Side-chain changes in a minibinder against ureidoglycolate hydrolase

The target is a ureidoglycolate hydrolase from Bacillota, with the sequence: MEPTALKKRIIQNINSDNFGKYGTVIEFTPGYREDFEIRVRQNDGGWRLAVFRVPNRTAQLMENHPNTKESFEPLQGTVLLIVAENSYPGQFEAFLLDKPVCLHEGVWHQVLALSVEAQVKIVENLEVRTEFHYFERDIEPIII

The starting binder is a 64-residue miniprotein: MKYKQKEFRDQYNNIIVASPEVFEKVKDFGDYVIVYMKNGKQYQLPKEDFIEQFGEEILEKLKQ

Folding the sequences together gives this model.
Amino acid sequence: MEPTALKKRIIQNINSDNFGKYGTVIEFTPGYREDFEIRVRQNDGGWRLAVFRVPNRTAQLMENHPNTKESFEPLQGTVLLIVAENSYPGQFEAFLLDKPVCLHEGVWHQVLALSVEAQVKIVENLEVRTEFHYFERDIEPIII
Amino acid sequence: MKYKQKEFRDQYNNIIVASPEVFEKVKDFGDYVIVYMKNGKQYQLPKEDFIEQFGEEILEKLKQ
Repeated sequence: MEPTALKKRIIQNINSDNFGKYGTVIEFTPGYREDFEIRVRQNDGGWRLAVFRVPNRTAQLMENHPNTKESFEPLQGTVLLIVAENSYPGQFEAFLLDKPVCLHEGVWHQVLALSVEAQVKIVENLEVRTEFHYFERDIEPIII
Repeated sequence: MKYKQKEFRDQYNNIIVASPEVFEKVKDFGDYVIVYMKNGKQYQLPKEDFIEQFGEEILEKLKQ
């Protein structure tokens, strides 16, 4: 059934070519020759730094934050990151969270645990507005 | 069962725009509640604020 059929997504590894519309990959720009490169900055306001034990193995919803960027850094275990552009929540892509990223404001996202234990570090604004997109059918990772 | 989206603020200045369908469960601690989301996040707010936005019926349905 085309209207309700689930599309399969390939789990990708993160790089600047495939992730740029969703956020900044926190690694040196290719060819950058100095030892210090600012990849993301905020001119004012406070921020918070948190850890999250990723409990979900399937995605029932995604969230977005229109008023803050949100970094994800893998700390422990294996984490899947699902993201979509704000206007197209149904056109999500899946990435192995194999390096730190900082999502743009408004990007739909959800993290899932692929290992028994999974933890991520999060940096975002002190005040965070959160909106949700609910899936009628859970998004389930399948290793192919 | 479509619910309207409502807005609440938790103890850490998270502003949550949600309908009850995204809630997994609620724990009632008397003067405050903790709302557990289907994405694994949780938010603590005054019980009166939760009731004002979602009503006692939703609280009782989700309470654990």

All structures, and all gains, losses and ties in binding, are computed estimates rather than measurements.

The first candidate, the Q42H substitution, is predicted to enhance affinity for the target. Neither side chain at this position in the binder's fifth strand makes steady contact with the target, so any effect is presumably indirect. Elsewhere, binder N14 gains a hydrogen bond to the backbone of target V128 and binder V17 packs against target E131, while binder R9 and I15 lose touch with target E127, and binder I16 with target F132. The change is carried into the working design.

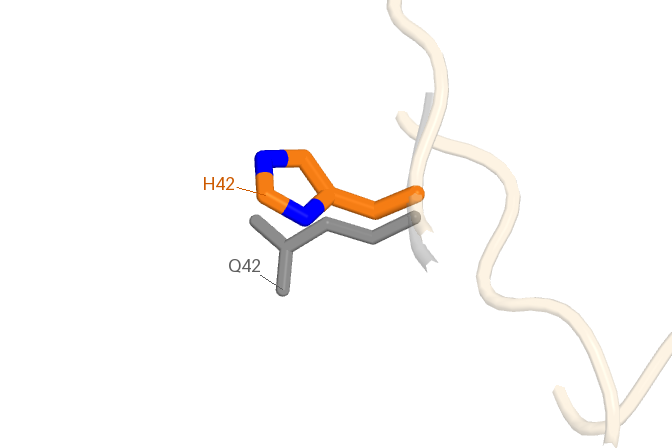
Q42H, with the old side chain gray and the new one orange; target residues, blue in the close-ups, are too distant to appear here. These views use one predicted model apiece and draw its polar contacts as dashes; some don't hold up in repeat predictions, and the text doesn't count them.

Predicted binding after V17W is much worse than that of the working design. Both residues, in the binder's second strand, form a backbone hydrogen bond with target T130 and rest against target E131. The contacts therefore do not explain the loss, although the bulky indole may be hard to accommodate where two strands pair.

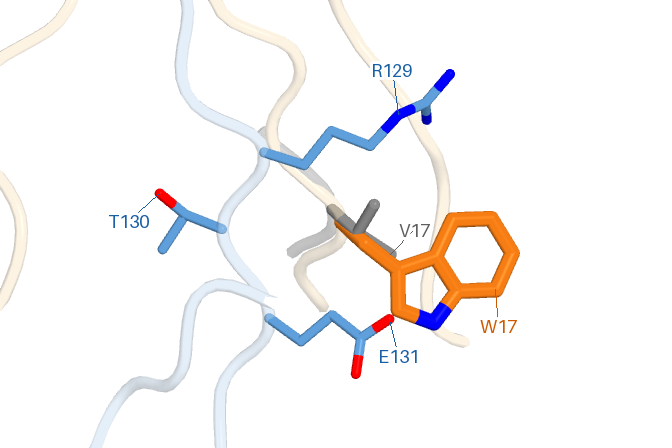
V17W beside target R129, T130 and E131.

Carrying N14Y, the binder is expected to bind far worse than the working design. Binder N14, also in the second strand, hydrogen-bonds to target R48 and to the backbone of target V128, against which it packs. The tyrosine variant cannot be placed reliably on the target, suggesting that a large ring is a poor substitute for the compact amide.

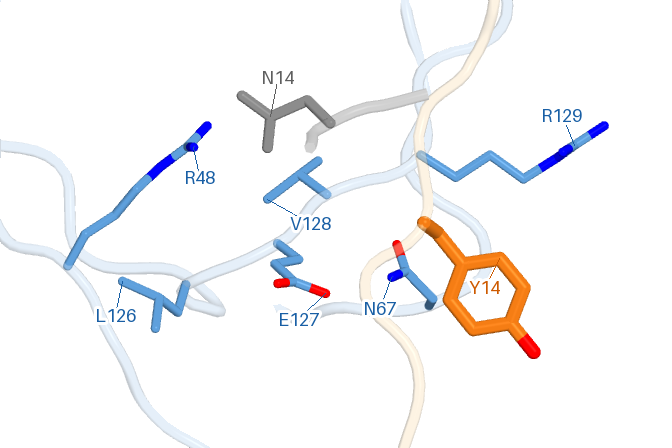
N14Y, overlaid on the earlier pose, near target R48, E127 and V128.

The computed effect of E7L+V17W is to reduce binding sharply. Binder E7, in the first strand, forms a salt bridge with target R129 that leucine cannot make, while V17 pairs with target T130. No dependable binding mode emerges. Since V17W is already very damaging alone, the contribution of E7L is uncertain.

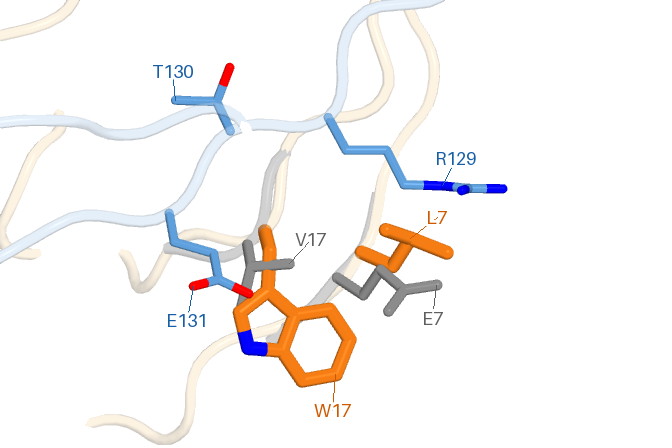
E7L+V17W with target R129, T130 and E131.

The I15E+Y43H variant's predicted binding parallels that of the working design. In the binder's second strand, E15 retains the isoleucine's backbone hydrogen bonds to target V128 and T130 and its packing against target R129, and adds a salt bridge to that arginine. In the fifth strand, Y43 only grazes target E63 and T130, and H43 has no lasting contact. The cost of desolvating the new charge, or the second change, may offset the salt bridge. Neither change is kept.

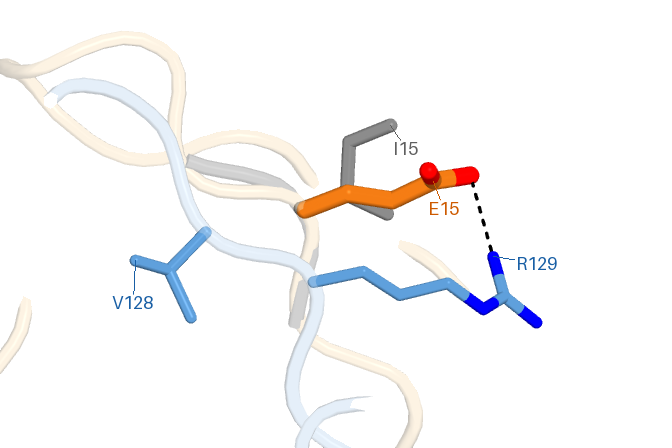
I15E beside target V128 and R129.

The N14T substitution reduces modelled affinity. Threonine still hydrogen-bonds to target R48 and packs against target V128, but lacks the asparagine's bond to the V128 backbone. Binder R9 and I15 regain contact with target E127, and the backbone of binder Y12 bonds to target R48, without making up the difference. A small polar residue appears less disruptive here than tyrosine, though the amide seems to fit best.

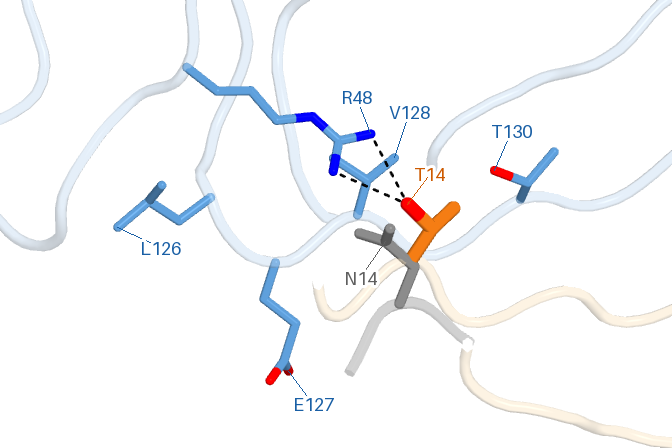
N14T among target R48, V128 and T130.

Binding after I15H+E21S is predicted to be on par with that of the working design. Binder H15 preserves the backbone pairing with target V128 and T130 and the packing against target R129, to which it also hydrogen-bonds. Meanwhile, the salt bridge from binder E7 to R129 disappears. In a binder loop, E21 lies against target Y134, which the shorter serine scarcely reaches. Gains and losses may cancel, and the working design is unchanged.

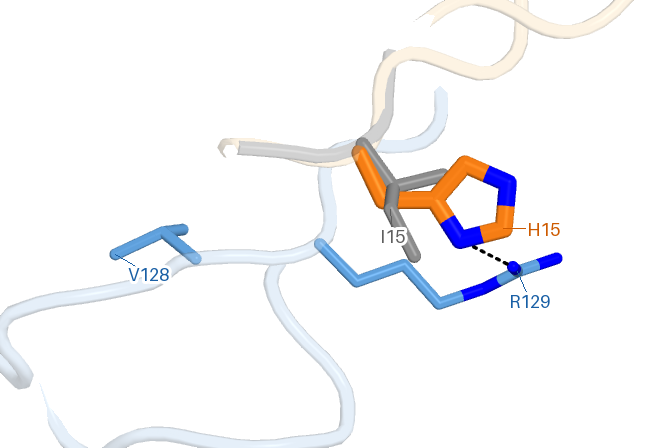
I15H beside target V128 and R129.

With K41I, the binder is computed to bind far more weakly than the working design. Binder K41, in the fifth strand, packs against target F52 and forms a salt bridge with target E63. Isoleucine, shorter and uncharged, only brushes E63. Contacts also shift elsewhere, with binder K38 losing its backbone hydrogen bond to target N56 and binder R9 regaining its salt bridge to target E127. The site seems to need lysine's reach as well as its charge.

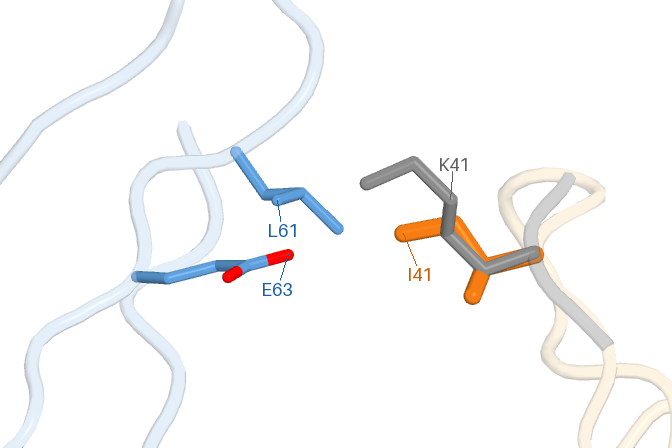
K41I near target L61 and E63, with the old binder overlaid on the new pose.

In the prediction, K38V weakens binding. Binder K38 sits in a loop, packing against target Q60 and hydrogen-bonding through its backbone to target N56. Valine touches target Q60 and L61 but loses that bond. Binder M1 gains contact with target Y134, while binder V22 leaves target F132. A branched residue may restrict the loop's backbone unfavorably, and the lysine stays.

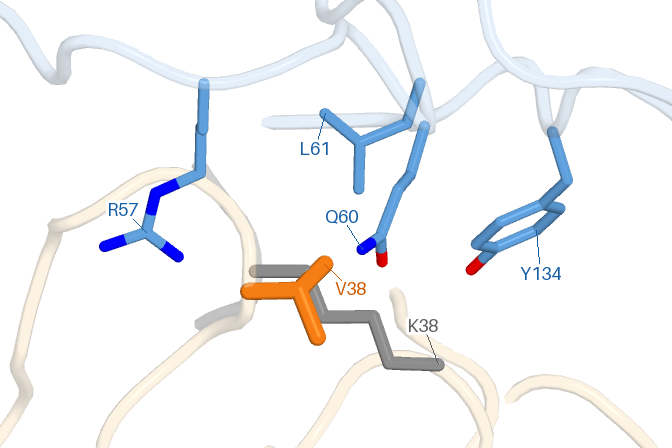
K38V near target R57, Q60, L61 and Y134.

The N14D+A18K variant is predicted to underperform the working design by a wide margin, and its position on the target is uncertain. Both changes fall in the binder's second strand. Aspartate lacks the amide hydrogens with which N14 can bond to the backbone of target V128, although its charge might suit target R48. Lysine introduces a long, charged chain where A18 packs against target F132. Either could be responsible.

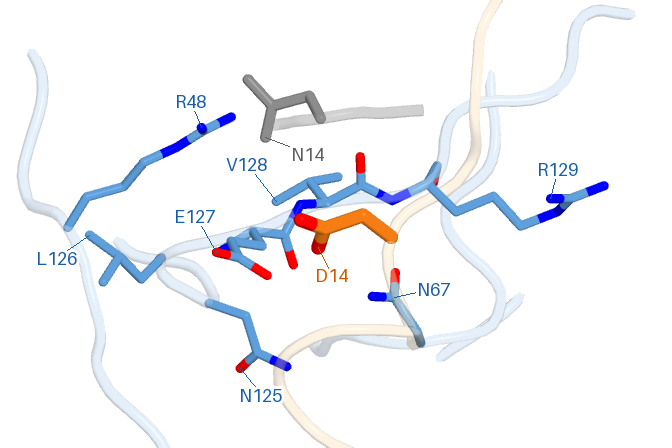
N14D, overlaid on the earlier pose, near target R48, E127 and V128.

The Y12D substitution raises predicted affinity. Y12, in the loop between the binder's first two strands, makes only glancing contact with target E127, whereas D12 hydrogen-bonds through its backbone to target R48. Binder R9 recovers its salt bridge to E127, binder I15 packs against E127, and binder N13 pairs with the backbone of target V128. Binder N14 loses its bond to that backbone, which is evidently dispensable here. Aspartate is common in tight turns and may settle this loop beside the positively charged R48. Y12D joins the working design.

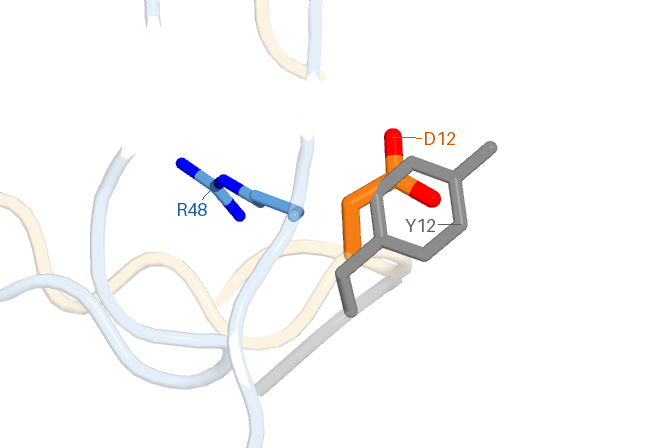
Y12D beside target R48.

Modelled binding after N13G falls far below that of the working design. Binder N13, at the start of the second strand, packs against target E127 and forms a backbone hydrogen bond with target V128. The glycine variant has no well-defined placement. Glycine could in principle keep the backbone bond, so lost packing and added flexibility are the likelier causes.

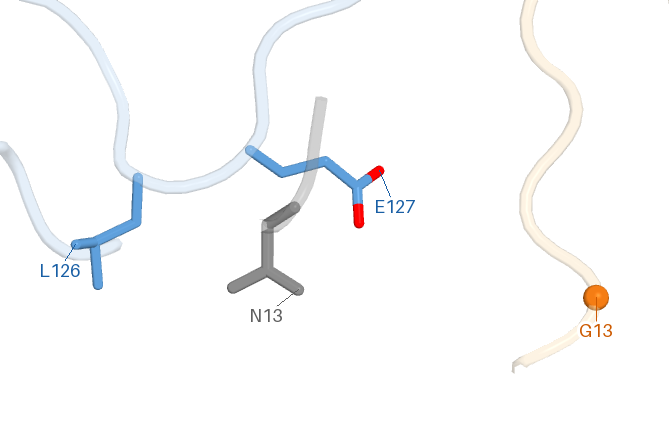
N13G, overlaid on the earlier pose, near target L126 and E127.

Carrying V22A+M37I, the binder is expected to bind better than the working design. In a binder loop, V22 contacts target L61 and F132, whereas A22 contacts F132 and Y134. In the fourth strand, I37 packs against target F132 as the methionine does. The backbone of binder S19 gains a hydrogen bond to target Y134, and binder K38 loses one to the same residue. The more compact side chains may fit more closely around the two aromatic rings, but their separate contributions are unknown. Both are carried forward.

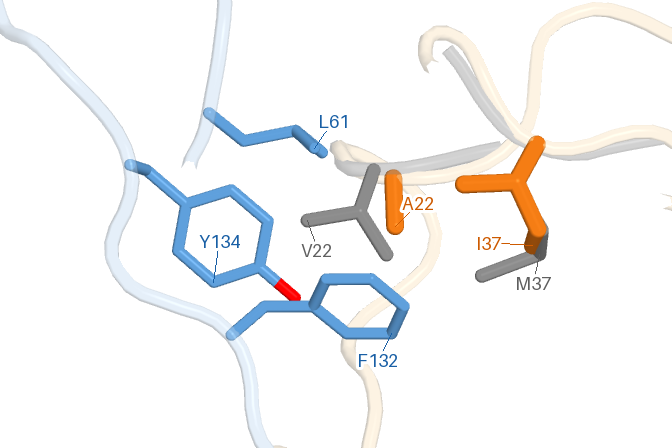
V22A+M37I against target L61, F132 and Y134.

K41E lowers predicted binding. Glutamate preserves the lysine's packing against target F52 but replaces the salt bridge with a negative charge close to target E63, a likely source of repulsion. Binder V17 gains contact with target E131. The loss is milder than that seen with K41I, albeit in a different working design, which suggests that reaching F52 matters alongside charge.

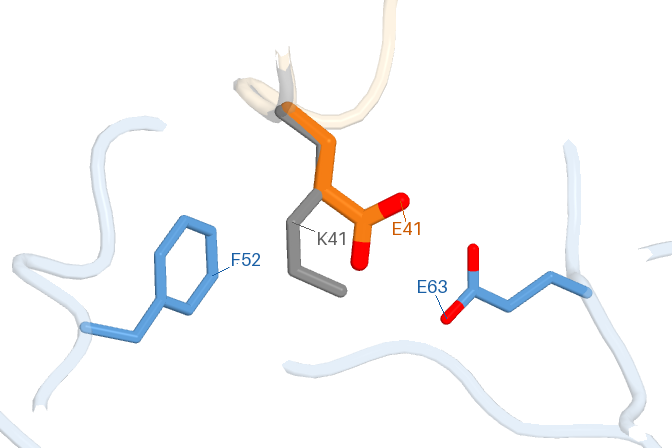
K41E beside target F52 and E63.

The K38P variant's computed binding falls well short of the working design's. The binder lysine rests against target Q60, whereas the proline variant yields no credible complex. Proline removes the backbone amide hydrogen and constrains the chain. Together with K38V, this suggests that the loop tolerates conformational restriction poorly.

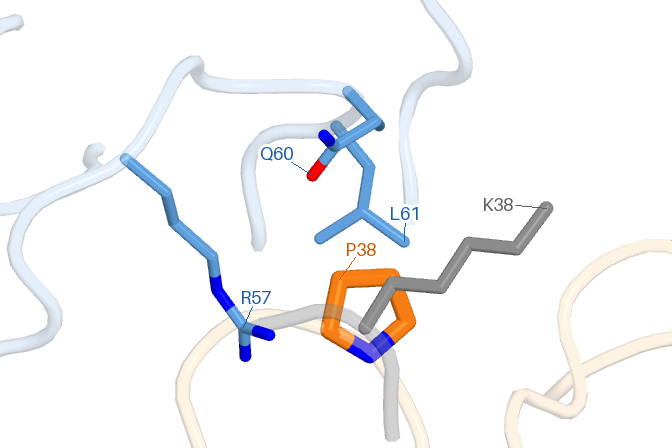
K38P, overlaid on the earlier pose, near target R57, Q60 and L61.

The R9L substitution is predicted to reduce affinity greatly. Binder R9, in the first strand, forms a salt bridge with target E127. Leucine offers neither the charge nor the reach, and the variant cannot be positioned reliably. Because some earlier candidates hold their pose without this bridge, its loss may be only part of the explanation.

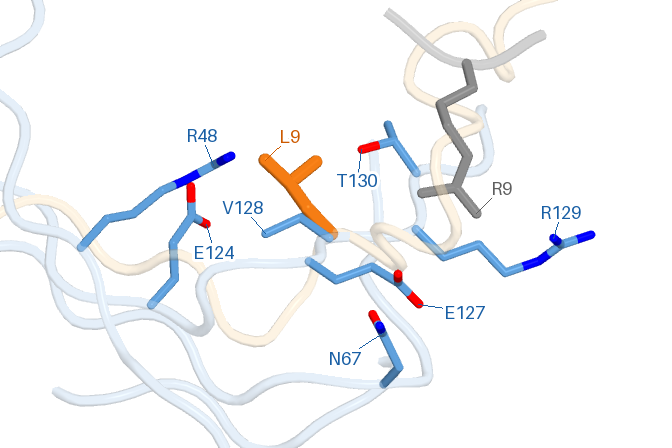
R9L, overlaid on the earlier pose, near target R48, E127 and R129.

Expected binding after E7I is much poorer than that of the working design. The change removes the salt bridge between the binder's first strand and target R129, and no clear binding mode remains. A hydrophobic side chain is probably an unsuitable partner for the arginine's charged tip.

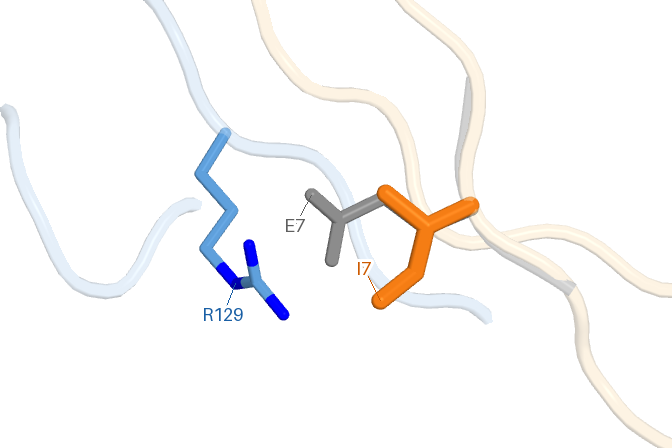
E7I, overlaid on the earlier pose, beside target R129.

With E7F, the binder is predicted to bind far worse than the working design, again without a trustworthy pose. An aromatic ring can stack against arginine, but here it does not appear to replace the salt bridge to target R129. Since I15H+E21S loses that bridge without a net penalty, the hydrophobic replacements may also be unfavorable in themselves.

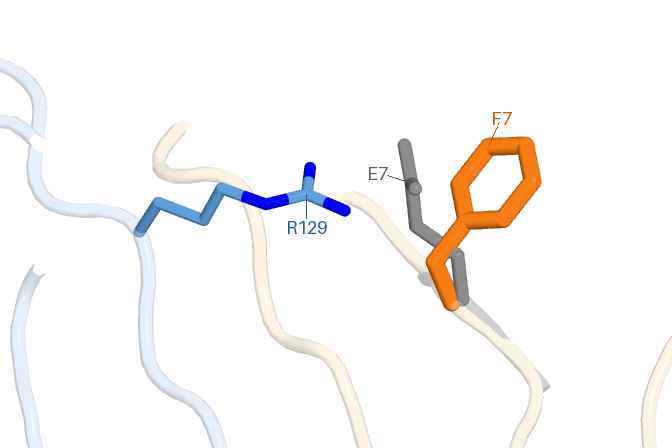
E7F, overlaid on the earlier pose, beside target R129.

The best design overall carries Y12D+V22A+M37I+Q42H. It has a confidently modelled interface and is predicted to bind far better than the starting binder. Its sequence is: MKYKQKEFRDQDNNIIVASPEAFEKVKDFGDYVIVYIKNGKHYQLPKEDFIEQFGEEILEKLKQ

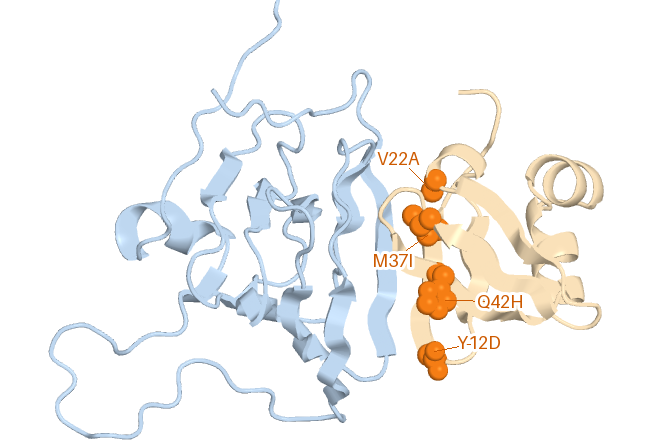
The final complex, with the target pale blue, the binder pale orange and the side chains that differ from the start as orange spheres.

The predictions favor a binder whose second strand pairs with the backbone of target V128 and T130 through positions 13, 15 and 17. Along this strand they prefer asparagine at 13, asparagine at 14 facing target R48, and valine over tryptophan at 17. Position 15 is more forgiving, accepting glutamate or histidine in the combinations tried. Complementary charges flank the pairing, with binder E7 opposite target R129, binder R9 opposite target E127, and the long binder K41 reaching target F52 and E63. Aspartate suits the turn at binder position 12.

Around target F132 and Y134, the favored design packs nonpolar side chains, with binder I16, A18, A22 and I37 all meeting F132. Binder K38 and N39 cover target Q60, L61 and E63, and H42 appears to help indirectly. The predictions disfavor hydrophobic replacements at binder positions 7, 9 and 41, a negative charge at 41, large rings at 14 and 17, glycine at 13, and valine or proline at 38.